The binder covered a mostly helical surface of a DUF1911 domain-containing protein from Hymenobacter. This surface was rich in tryptophan, tyrosine and leucine, and took in loops near both ends of the target chain. All structures and outcomes described here came from a model that predicts structure, and no binding was measured.

Target sequence: MTKREPLLSELYFDEHLAFVTQAITEYEETVRLDPGQFTDLAGVYYALGQYRLLLFISSYSRGYAVADLQQNLHALIATWERQRQADVANVYNADFKDDISGYEQALWVLTWTYLLGLGEAATQRLLACIGNAGQDILFERLVAKILPGTVRKEAKKLLYPKVYQPLLAATEADPAQQQALLPSFLQQWYGKMRNADWHNAHLGPDGGGFDGYWC

Starting minibinder, 64 residues: MSEEDRERYIAGLAAVLAFQASAMAALMASSSSSSDEEFEEAFEEALEAMKPAAVEGFTDFWNR

The predicted pose of the binder on its target:
Amino acid sequence: MTKREPLLSELYFDEHLAFVTQAITEYEETVRLDPGQFTDLAGVYYALGQYRLLLFISSYSRGYAVADLQQNLHALIATWERQRQADVANVYNADFKDDISGYEQALWVLTWTYLLGLGEAATQRLLACIGNAGQDILFERLVAKILPGTVRKEAKKLLYPKVYQPLLAATEADPAQQQALLPSFLQQWYGKMRNADWHNAHLGPDGGGFDGYWC
Amino acid sequence: MSEEDRERYIAGLAAVLAFQASAMAALMASSSSSSDEEFEEAFEEALEAMKPAAVEGFTDFWNR
Repeated sequence: MTKREPLLSELYFDEHLAFVTQAITEYEETVRLDPGQFTDLAGVYYALGQYRLLLFISSYSRGYAVADLQQNLHALIATWERQRQADVANVYNADFKDDISGYEQALWVLTWTYLLGLGEAATQRLLACIGNAGQDILFERLVAKILPGTVRKEAKKLLYPKVYQPLLAATEADPAQQQALLPSFLQQWYGKMRNADWHNAHLGPDGGGFDGYWC
Repeated sequence: MSEEDRERYIAGLAAVLAFQASAMAALMASSSSSSDEEFEEAFEEALEAMKPAAVEGFTDFWNR
């Protein structure tokens, strides 16, 4: 198995994956054995969902095969469904306009669900978890590309143009223009990440998390 | 689509979005030990290597 990510060692990913897998196992065992002990079950599923997202990203980066990645995405979607069911007060699924991290995660997981061939049923389940219909033009354009017959609320604006305008432009461009726009998007996104608090967050004793310092 | 084509397609388009996610994972891992200068050099090198795959993946997906 050849690593896809060029920054970190195979040993790092193997140790990291072992840690994340153990954390998921422990959360799931605790929830199965005594769900009533949690005063905030929705928050437990939210944390579990973040671990499963990290498991997917790290498994992809380590070089895991398509079948393993498909299984991880199915489990992630199921976890988000449980989060939604437990989150009656809607505390953990913020509007896109208020949560760029959630917006980016929605873009990533929707794209990966399509590319890995999970199918229309899984994609519809994912969209139900994400919500936010009609809030962002880039997200809705991606949905239209992936599910071209689906009726959706019309979106009029890009919520985060400073970061995502080049990617939105790439969806409107011909292949020749895409050659410049996509590298520009990656470079611009990286520059924003360097200027945000993510640099300080990754210097912390626990290495940070997916809470908001990364976007 | 063959399994090899799907893998290449996933690697390419996922490079646009999954590079962001991979960068987040790398930053989480490096926060406890790496010097900022060494990490920044490795990240810039990785970013340049990923750009062609991102372009290929996006164009293959979006222009279908």

Binder helix 1 initially lay against target W108, T111, W112 and L115, while helix 2 reached target L7, L8 and W198. Helix 3 ran past target Y190 toward L142 and K145. Each candidate was compared with the parent sequence, meaning the best design up to that point.

## Candidate 1

S22Q, L27Q, A29Y and F43R were applied together. Binder S22 had hydrogen-bonded to target S61, and L27 had rested on target W198 and W214. A29 had met target L8 and Y12, and F43 target L7 and Y190. The calculation had no real preference, so the starting design stayed. In a shifted pose, Q22 and Y29 found no steady partner, Q27 grazed target H202, and R43 kept only target Y190. The contacts did not explain why these losses cost so little.

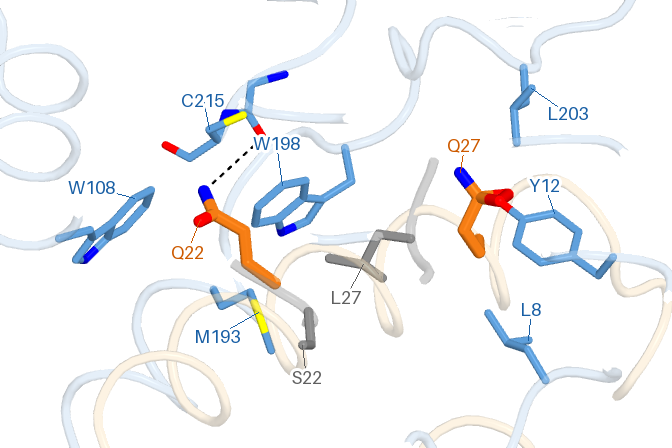
Binder L27Q and S22Q, with old side chains in gray, new ones in orange, and target residues including W198 and W214 in blue. Throughout, dashed lines are the polar contacts of just the one model drawn; some don't hold up in repeat predictions, and the text doesn't count them.

## Candidate 2

This set comprised A25L, M28A, F43L and L47V. Binder A25 had brushed target L8 and Y12, M28 had touched target F210, and F43 and L47 had shared target Y190. The mutations were expected to hurt. The binder could not be placed reliably, which left the cause open.

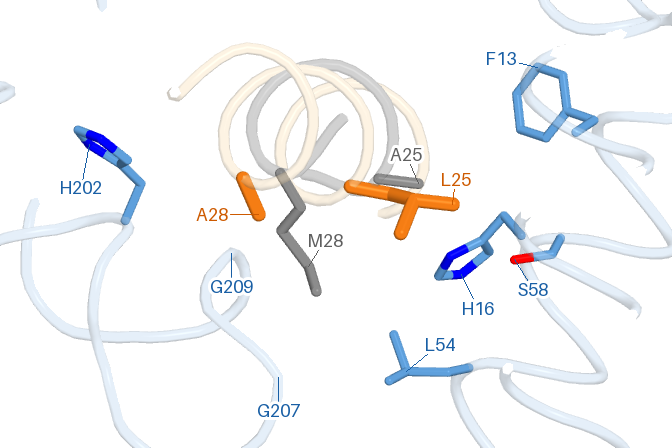
Binder A25L and M28A, shown with target F13, H16 and H202.

## Candidate 3

S22Q and L27Q were tried alone, replacing the serine bonded to target S61 and the leucine against target W198 and W214. The calculation favored the pair, and it entered the parent sequence. Q22 only skimmed target S61, but Q27 hydrogen-bonded to target Y190 and lay against H199. Binder I10 and A14 also gained target W112. The amide of Q27 may have suited its partly polar neighbors. By comparison, A29Y and F43R together appeared to have cancelled this benefit in candidate 1.

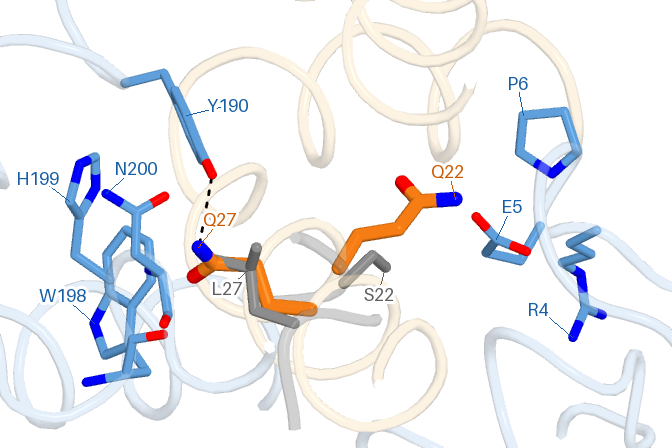
Binder L27Q and S22Q, shown with target Y190, W198 and H199.

## Candidate 4

F19N, M24S and A26H made three positions more polar. Binder F19 had leaned on target L186 and W189, M24 on target W198, and A26 lightly on target E5, L7 and L8. This candidate was disfavored. The binder moved, with N19 keeping target W189, S24 lacking a steady contact and H26 meeting target W214. Giving up two large hydrophobic side chains was a plausible cause.

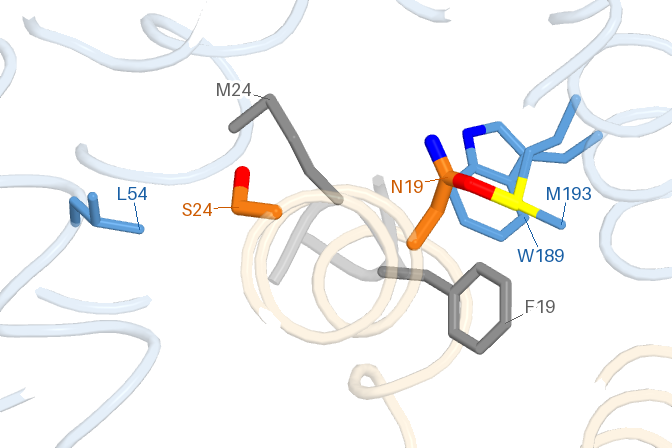
Binder F19N and M24S with target L54, W189 and M193, the old binder overlaid on the new pose.

## Candidate 5

The mutations were V16S, A42V and N63Q. Binder V16 had touched target L182, A42 had grazed target L7, and N63 had met target P175 while hydrogen-bonding to Q178. The calculation strongly disfavored the set. In the altered pose, S16 lost target L182 and Q63 kept target P175 without the hydrogen bond. Binder I10 and A14 left target W112, suggesting a poorer seat for helix 1.

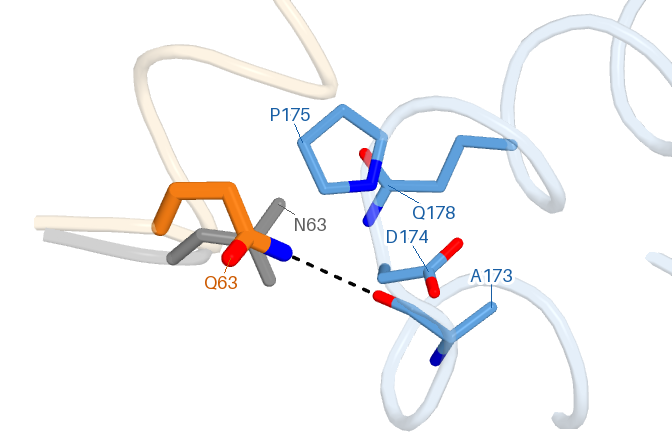
Binder N63Q, shown with target P175 and Q178.

## Candidate 6

Q27E was paired with F61W. Binder Q27 had engaged target Y190 and H199, and F61 had sat among target Y114, L142 and K145. Together they were expected to hurt. E27 lost the hydrogen bond to target Y190, and W61 exchanged target L142 for I146. Either the new charge or the larger ring could have been responsible.

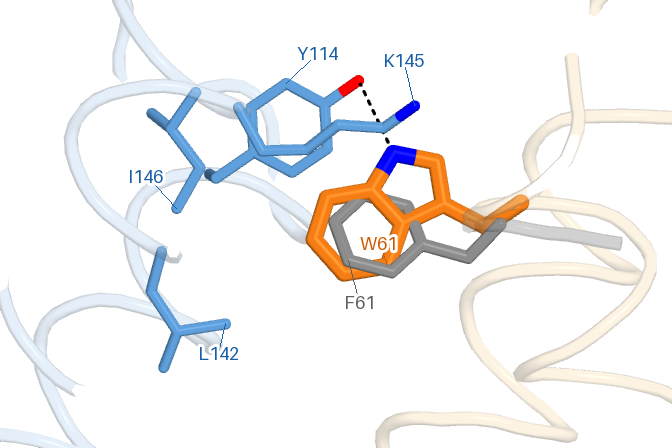
Binder F61W among target Y114, L142, K145 and I146.

## Candidate 7

A26H, M28A and S34R came next. Binder A26 had lightly touched target E5, L7 and L8, M28 had lain on target Y213, and S34 had had no regular partner. The combination was expected to help, and all three joined the parent sequence. The pose changed, bringing H26 onto target W198, A28 onto target L8 and Y12, and R34 just within reach of target L7. The backbone of binder A15 gained a hydrogen bond to target Y190. A26H and M28A had each appeared in a disfavored set, so any benefit from them probably depended on context.

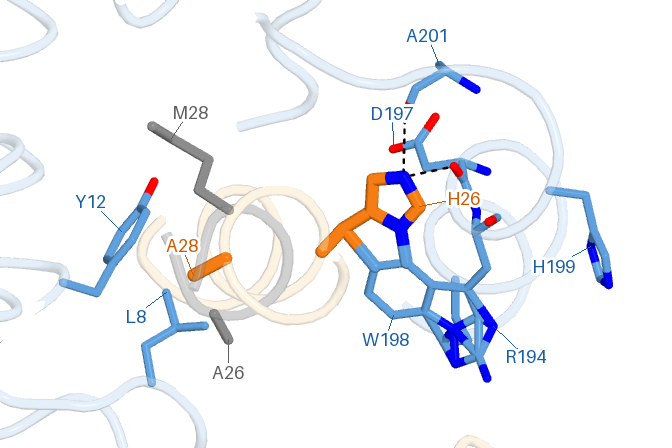
Binder M28A and A26H with target L8, Y12 and W198, the old binder overlaid on the new pose.

## Candidate 8

This candidate carried V16I, A28V and W62D. Binder V16 had made only glancing contacts, and A28 had fitted against target L8 and Y12. W62 had spanned target R141, L142, K145 and T171, with hydrogen bonds to the last two. The set was heavily disfavored, and no dependable pose emerged. Replacing a broad indole with a small carboxylate was the likeliest cause, though it was not tested alone.

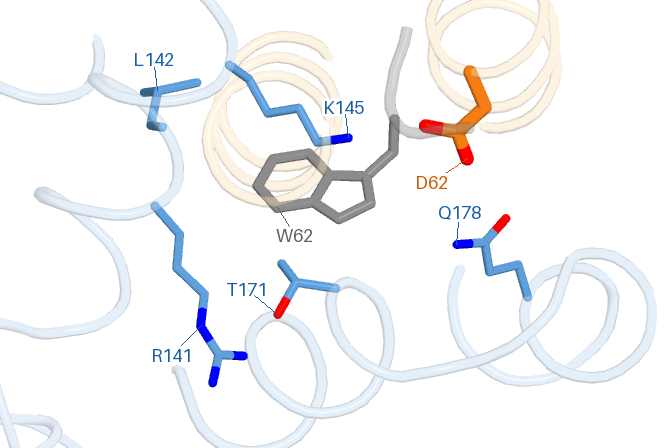
Binder W62D with target R141, L142, K145 and T171, the variant overlaid on the earlier pose.

## Candidate 9

L13M, Q22L, E48M and F58L were combined. Binder L13 had contacted target Y114 and L115, Q22 target Y190, and E48, faintly, target Q187. F58 had nestled among target L167, A170, T171, Q178 and L182. These mutations were expected to hurt badly. The binder's placement became uncertain, so an underfilled pocket around position 58 remained only a possible explanation.

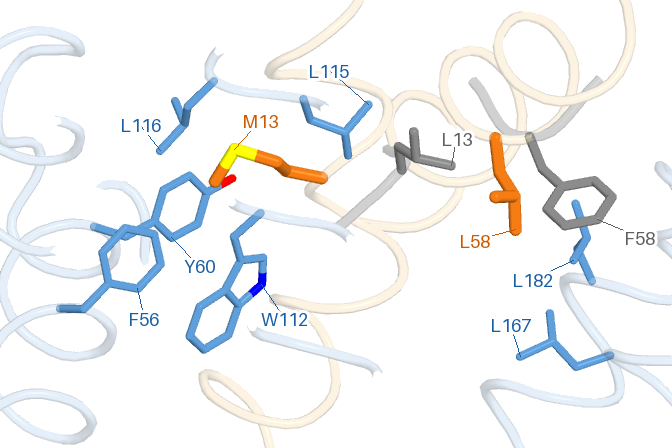
Binder F58L and L13M, shown with target L115, L167 and L182.

## Candidate 10

A18F, S30Y, F43T and W62Y involved all three helices. Binder A18 had sat against target W108, T111 and W112, while S30 had been free. F43 had covered target L7, Y190 and R194, and W62 had hydrogen-bonded to the backbone of target T171. The calculation disfavored this by a wide margin. Y62 lost that bond, T43 kept only target Y190, Y30 reached target L8, and F18 met target Y60 and W112. Bulk at position 18 may have driven the accompanying shift in pose.

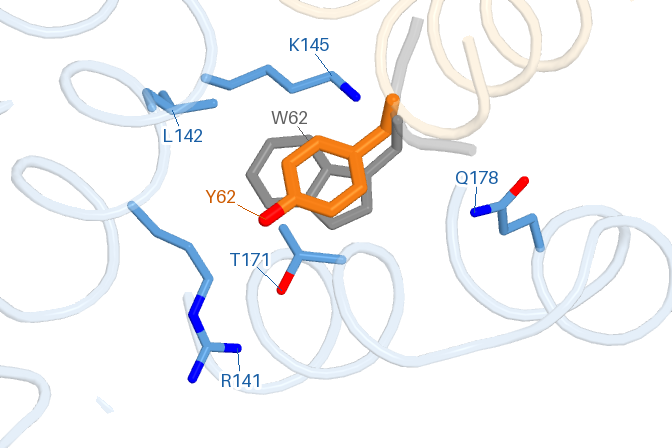
Binder W62Y, shown with target R141, K145 and T171.

## Candidate 11

A23G and A42L replaced alanines that had touched target M193 and, marginally, L7. The pair was expected to hurt considerably. G23 had no stable contact, L42 settled on target L7, and the repositioned binder lost the hydrogen bond from its Y9 to target Y114. Glycine may have loosened helix 2, or leucine may have displaced the binder.

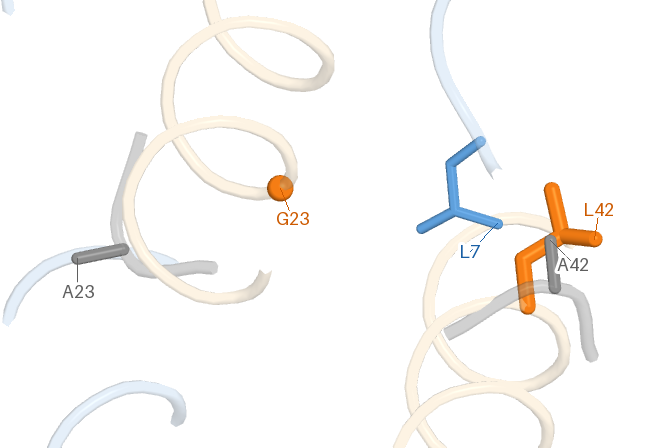
Binder A23G and A42L with target L7, the old binder overlaid on the new pose.

## Candidate 12

Q22F and A25L added hydrophobic bulk to helix 2. Binder Q22 had rested on target Y190, and A25 on target E5, L7 and L8. The result was strongly disfavored. F22 moved to target E5 and P6, L25 had no lasting partner, and binder Y9 left target Y114 and L115. The larger side chains probably did not fit the parent's pose.

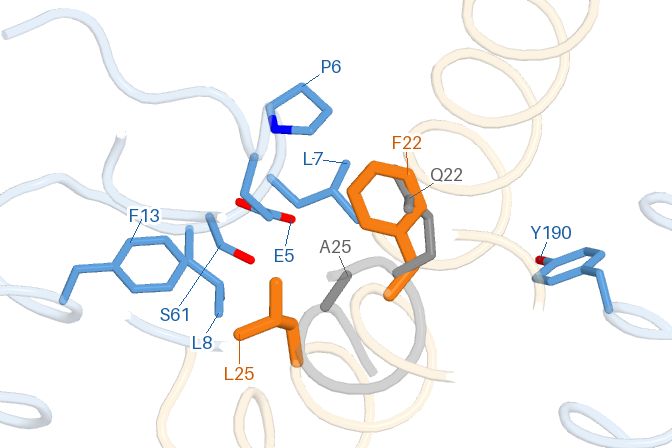
Binder A25L and Q22F, shown with target E5, P6, L7 and Y190.

## Candidate 13

E44M and E48D changed two glutamates that had only skimmed target Q187. The calculation sharply disfavored them. M44 pressed against target Q187 and D48 stayed peripheral, but the pose shifted, parting binder Y9 from target Y114 and binder I10 from target W112. The local contacts did not account for so large an effect.

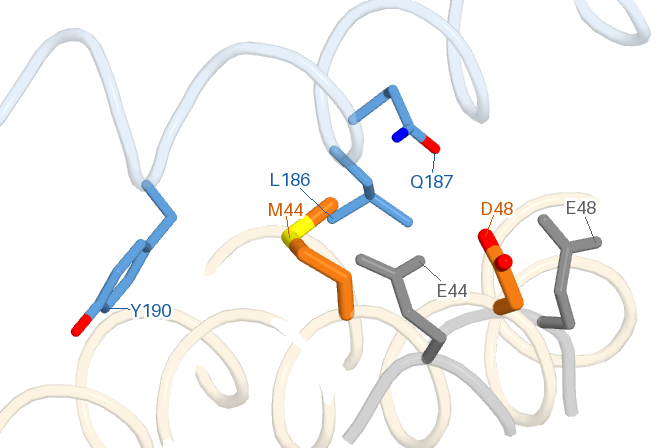
Binder E44M and E48D, shown with target L186, Q187 and Y190.

## Candidate 14

E44K accompanied F61D. Binder E44 had grazed target Q187, whereas F61 had lain among target Y114, L142, K145 and I146. This was expected to hurt greatly. In a changed pose, K44 had no steady partner and D61 retained only target Y114, now with a hydrogen bond. Aspartate presumably could not replace a ring on this largely nonpolar patch.

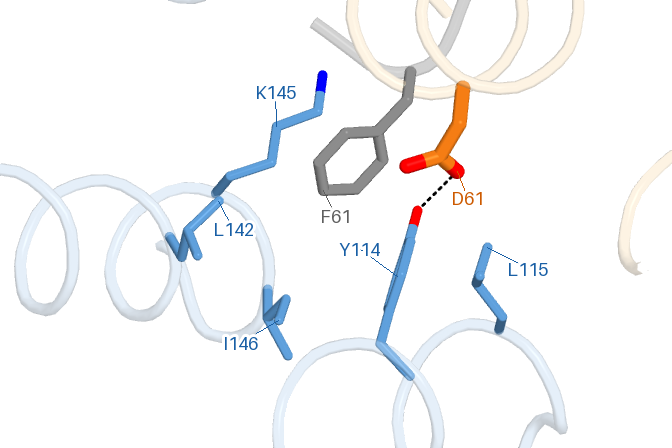
Binder F61D, shown with target Y114, L142 and I146.

## Candidate 15

F19R, D36S and F39Y were introduced. Binder F19 had contacted target W108, Y164, F185 and W189, F39 had touched target L7, and D36 had been unengaged. The calculation heavily disfavored the candidate. The binder shifted, leaving R19 on target P6 and neither S36 nor Y39 in steady contact. Arginine may have been a poor match for the aromatic cluster.

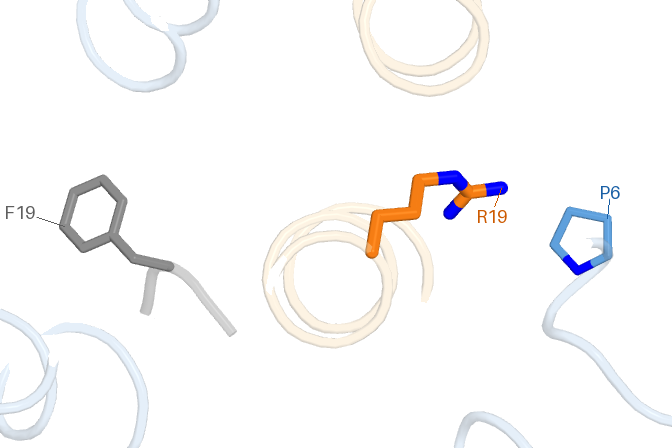
Binder F19R with target P6, the old binder overlaid on the new pose.

## Candidate 16

Q20M was tested with F58L. Binder Q20 had touched target I57, and F58 had filled the pocket around target L167 and L182. The pair was expected to hurt severely, and the model found no trustworthy placement. The same result in candidate 9 cast suspicion on F58L, although neither candidate isolated it.

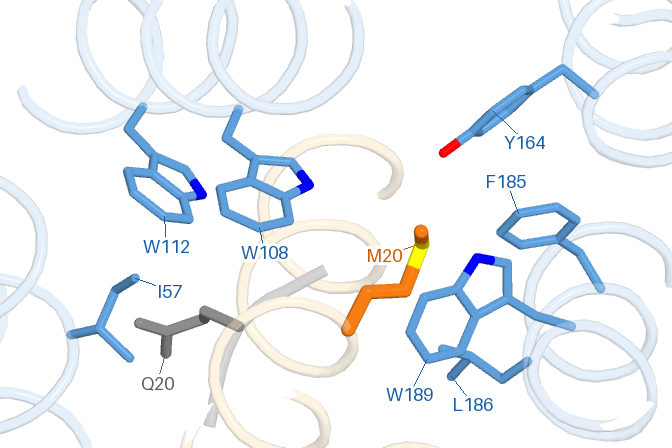
Binder Q20M, shown with target I57, W108 and W189.

## Candidate 17

I10L, A25L and F43L each installed a leucine. Binder I10 had contacted target Y60, V66, W112 and L115. A25 had met target E5, L7 and L8, and F43 target L7, Y190 and R194. The set was strongly disfavored. L10 lay on target V66 and L116, L43 lost target R194, and L25 reached target F13, F210 and Y213. The shift also broke the salt bridge from binder E7 to target R4, so the new contacts seemingly came at the expense of helix 1.

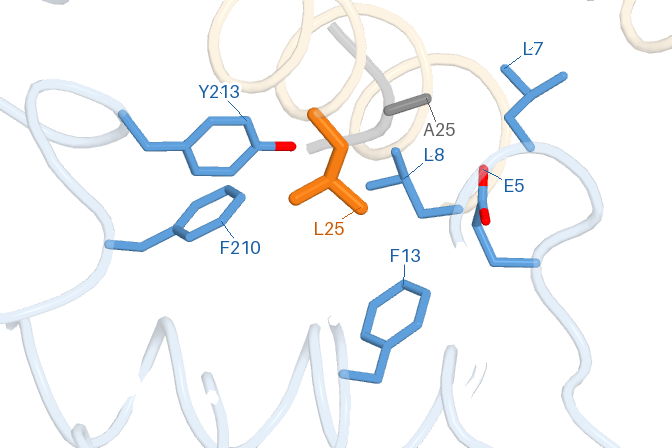
Binder A25L, shown with target L8, F13, F210 and Y213.

## Candidate 18

Q20P, S30R, S31A and A42R were made together. Binder Q20, in a loop, had touched target I57, A42 had brushed target L7, and neither serine had held a steady contact. The calculation favored this set, and it was kept. P20 sat against target W108, W189 and C215, R30 reached target L203, A31 grazed target L8, and R42 had no steady partner. Binder L17 gained a backbone hydrogen bond with target W108. Proline may have stiffened the loop while offering its ring to the tryptophans, but its contribution was not isolated.

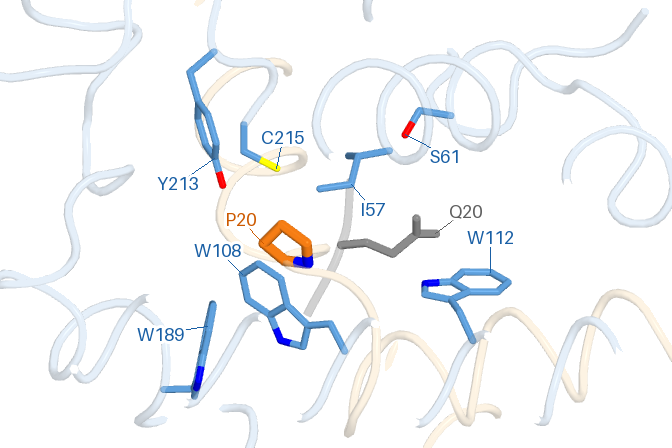
Binder Q20P, shown with target W108, W189 and C215.

## The resulting design

Candidate 18 was the best overall, with a confidently predicted interface, and was strongly favored over the start. It carried Q20P, S22Q, A26H, L27Q, M28A, S30R, S31A, S34R and A42R.

Final sequence: MSEEDRERYIAGLAAVLAFPAQAMAHQAARASSRSDEEFEERFEEALEAMKPAAVEGFTDFWNR

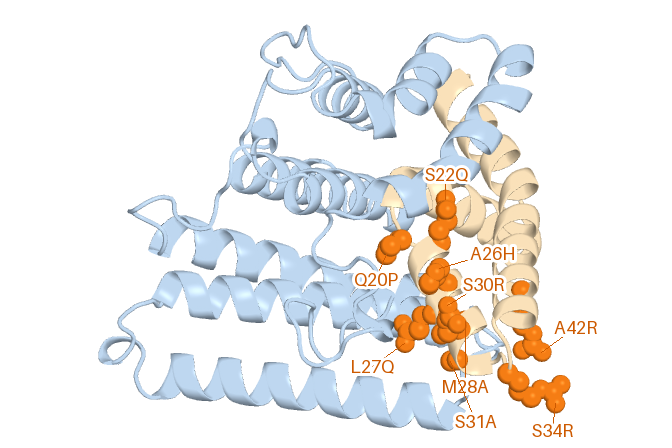
The whole final complex, with the target in pale blue, the binder in pale orange and side chains that differ from the start as orange spheres.

The predictions favored keeping the aromatic end of binder helix 3: F58 against target L167 and L182, F61 against target Y114 and L142, and W62 against target K145 and T171. On helix 1, they favored nonpolar I10, L13, A14 and A18 along target T111 to L115, with binder Y9 hydrogen-bonded to target Y114 and binder E7 paired with target R4. Many strongly disfavored candidates lost that Y9 bond even though position 9 was never mutated.

In the middle of the binder, the preferred design placed hydrophobic F19 and P20 against target aromatics and kept small alanines at 23, 25 and 28. Polar binder Q22 and H26 hydrogen-bonded to target Y190, which binder F43 also covered, while Q27 ended up bonded to target Y12.

The calculation disfavored sets that put a charge at binder 19, 61 or 62, leucine at 25 or 58, bulk at 18, or glycine at 23. Because mutations always came in groups, these preferences for single positions remained inferences.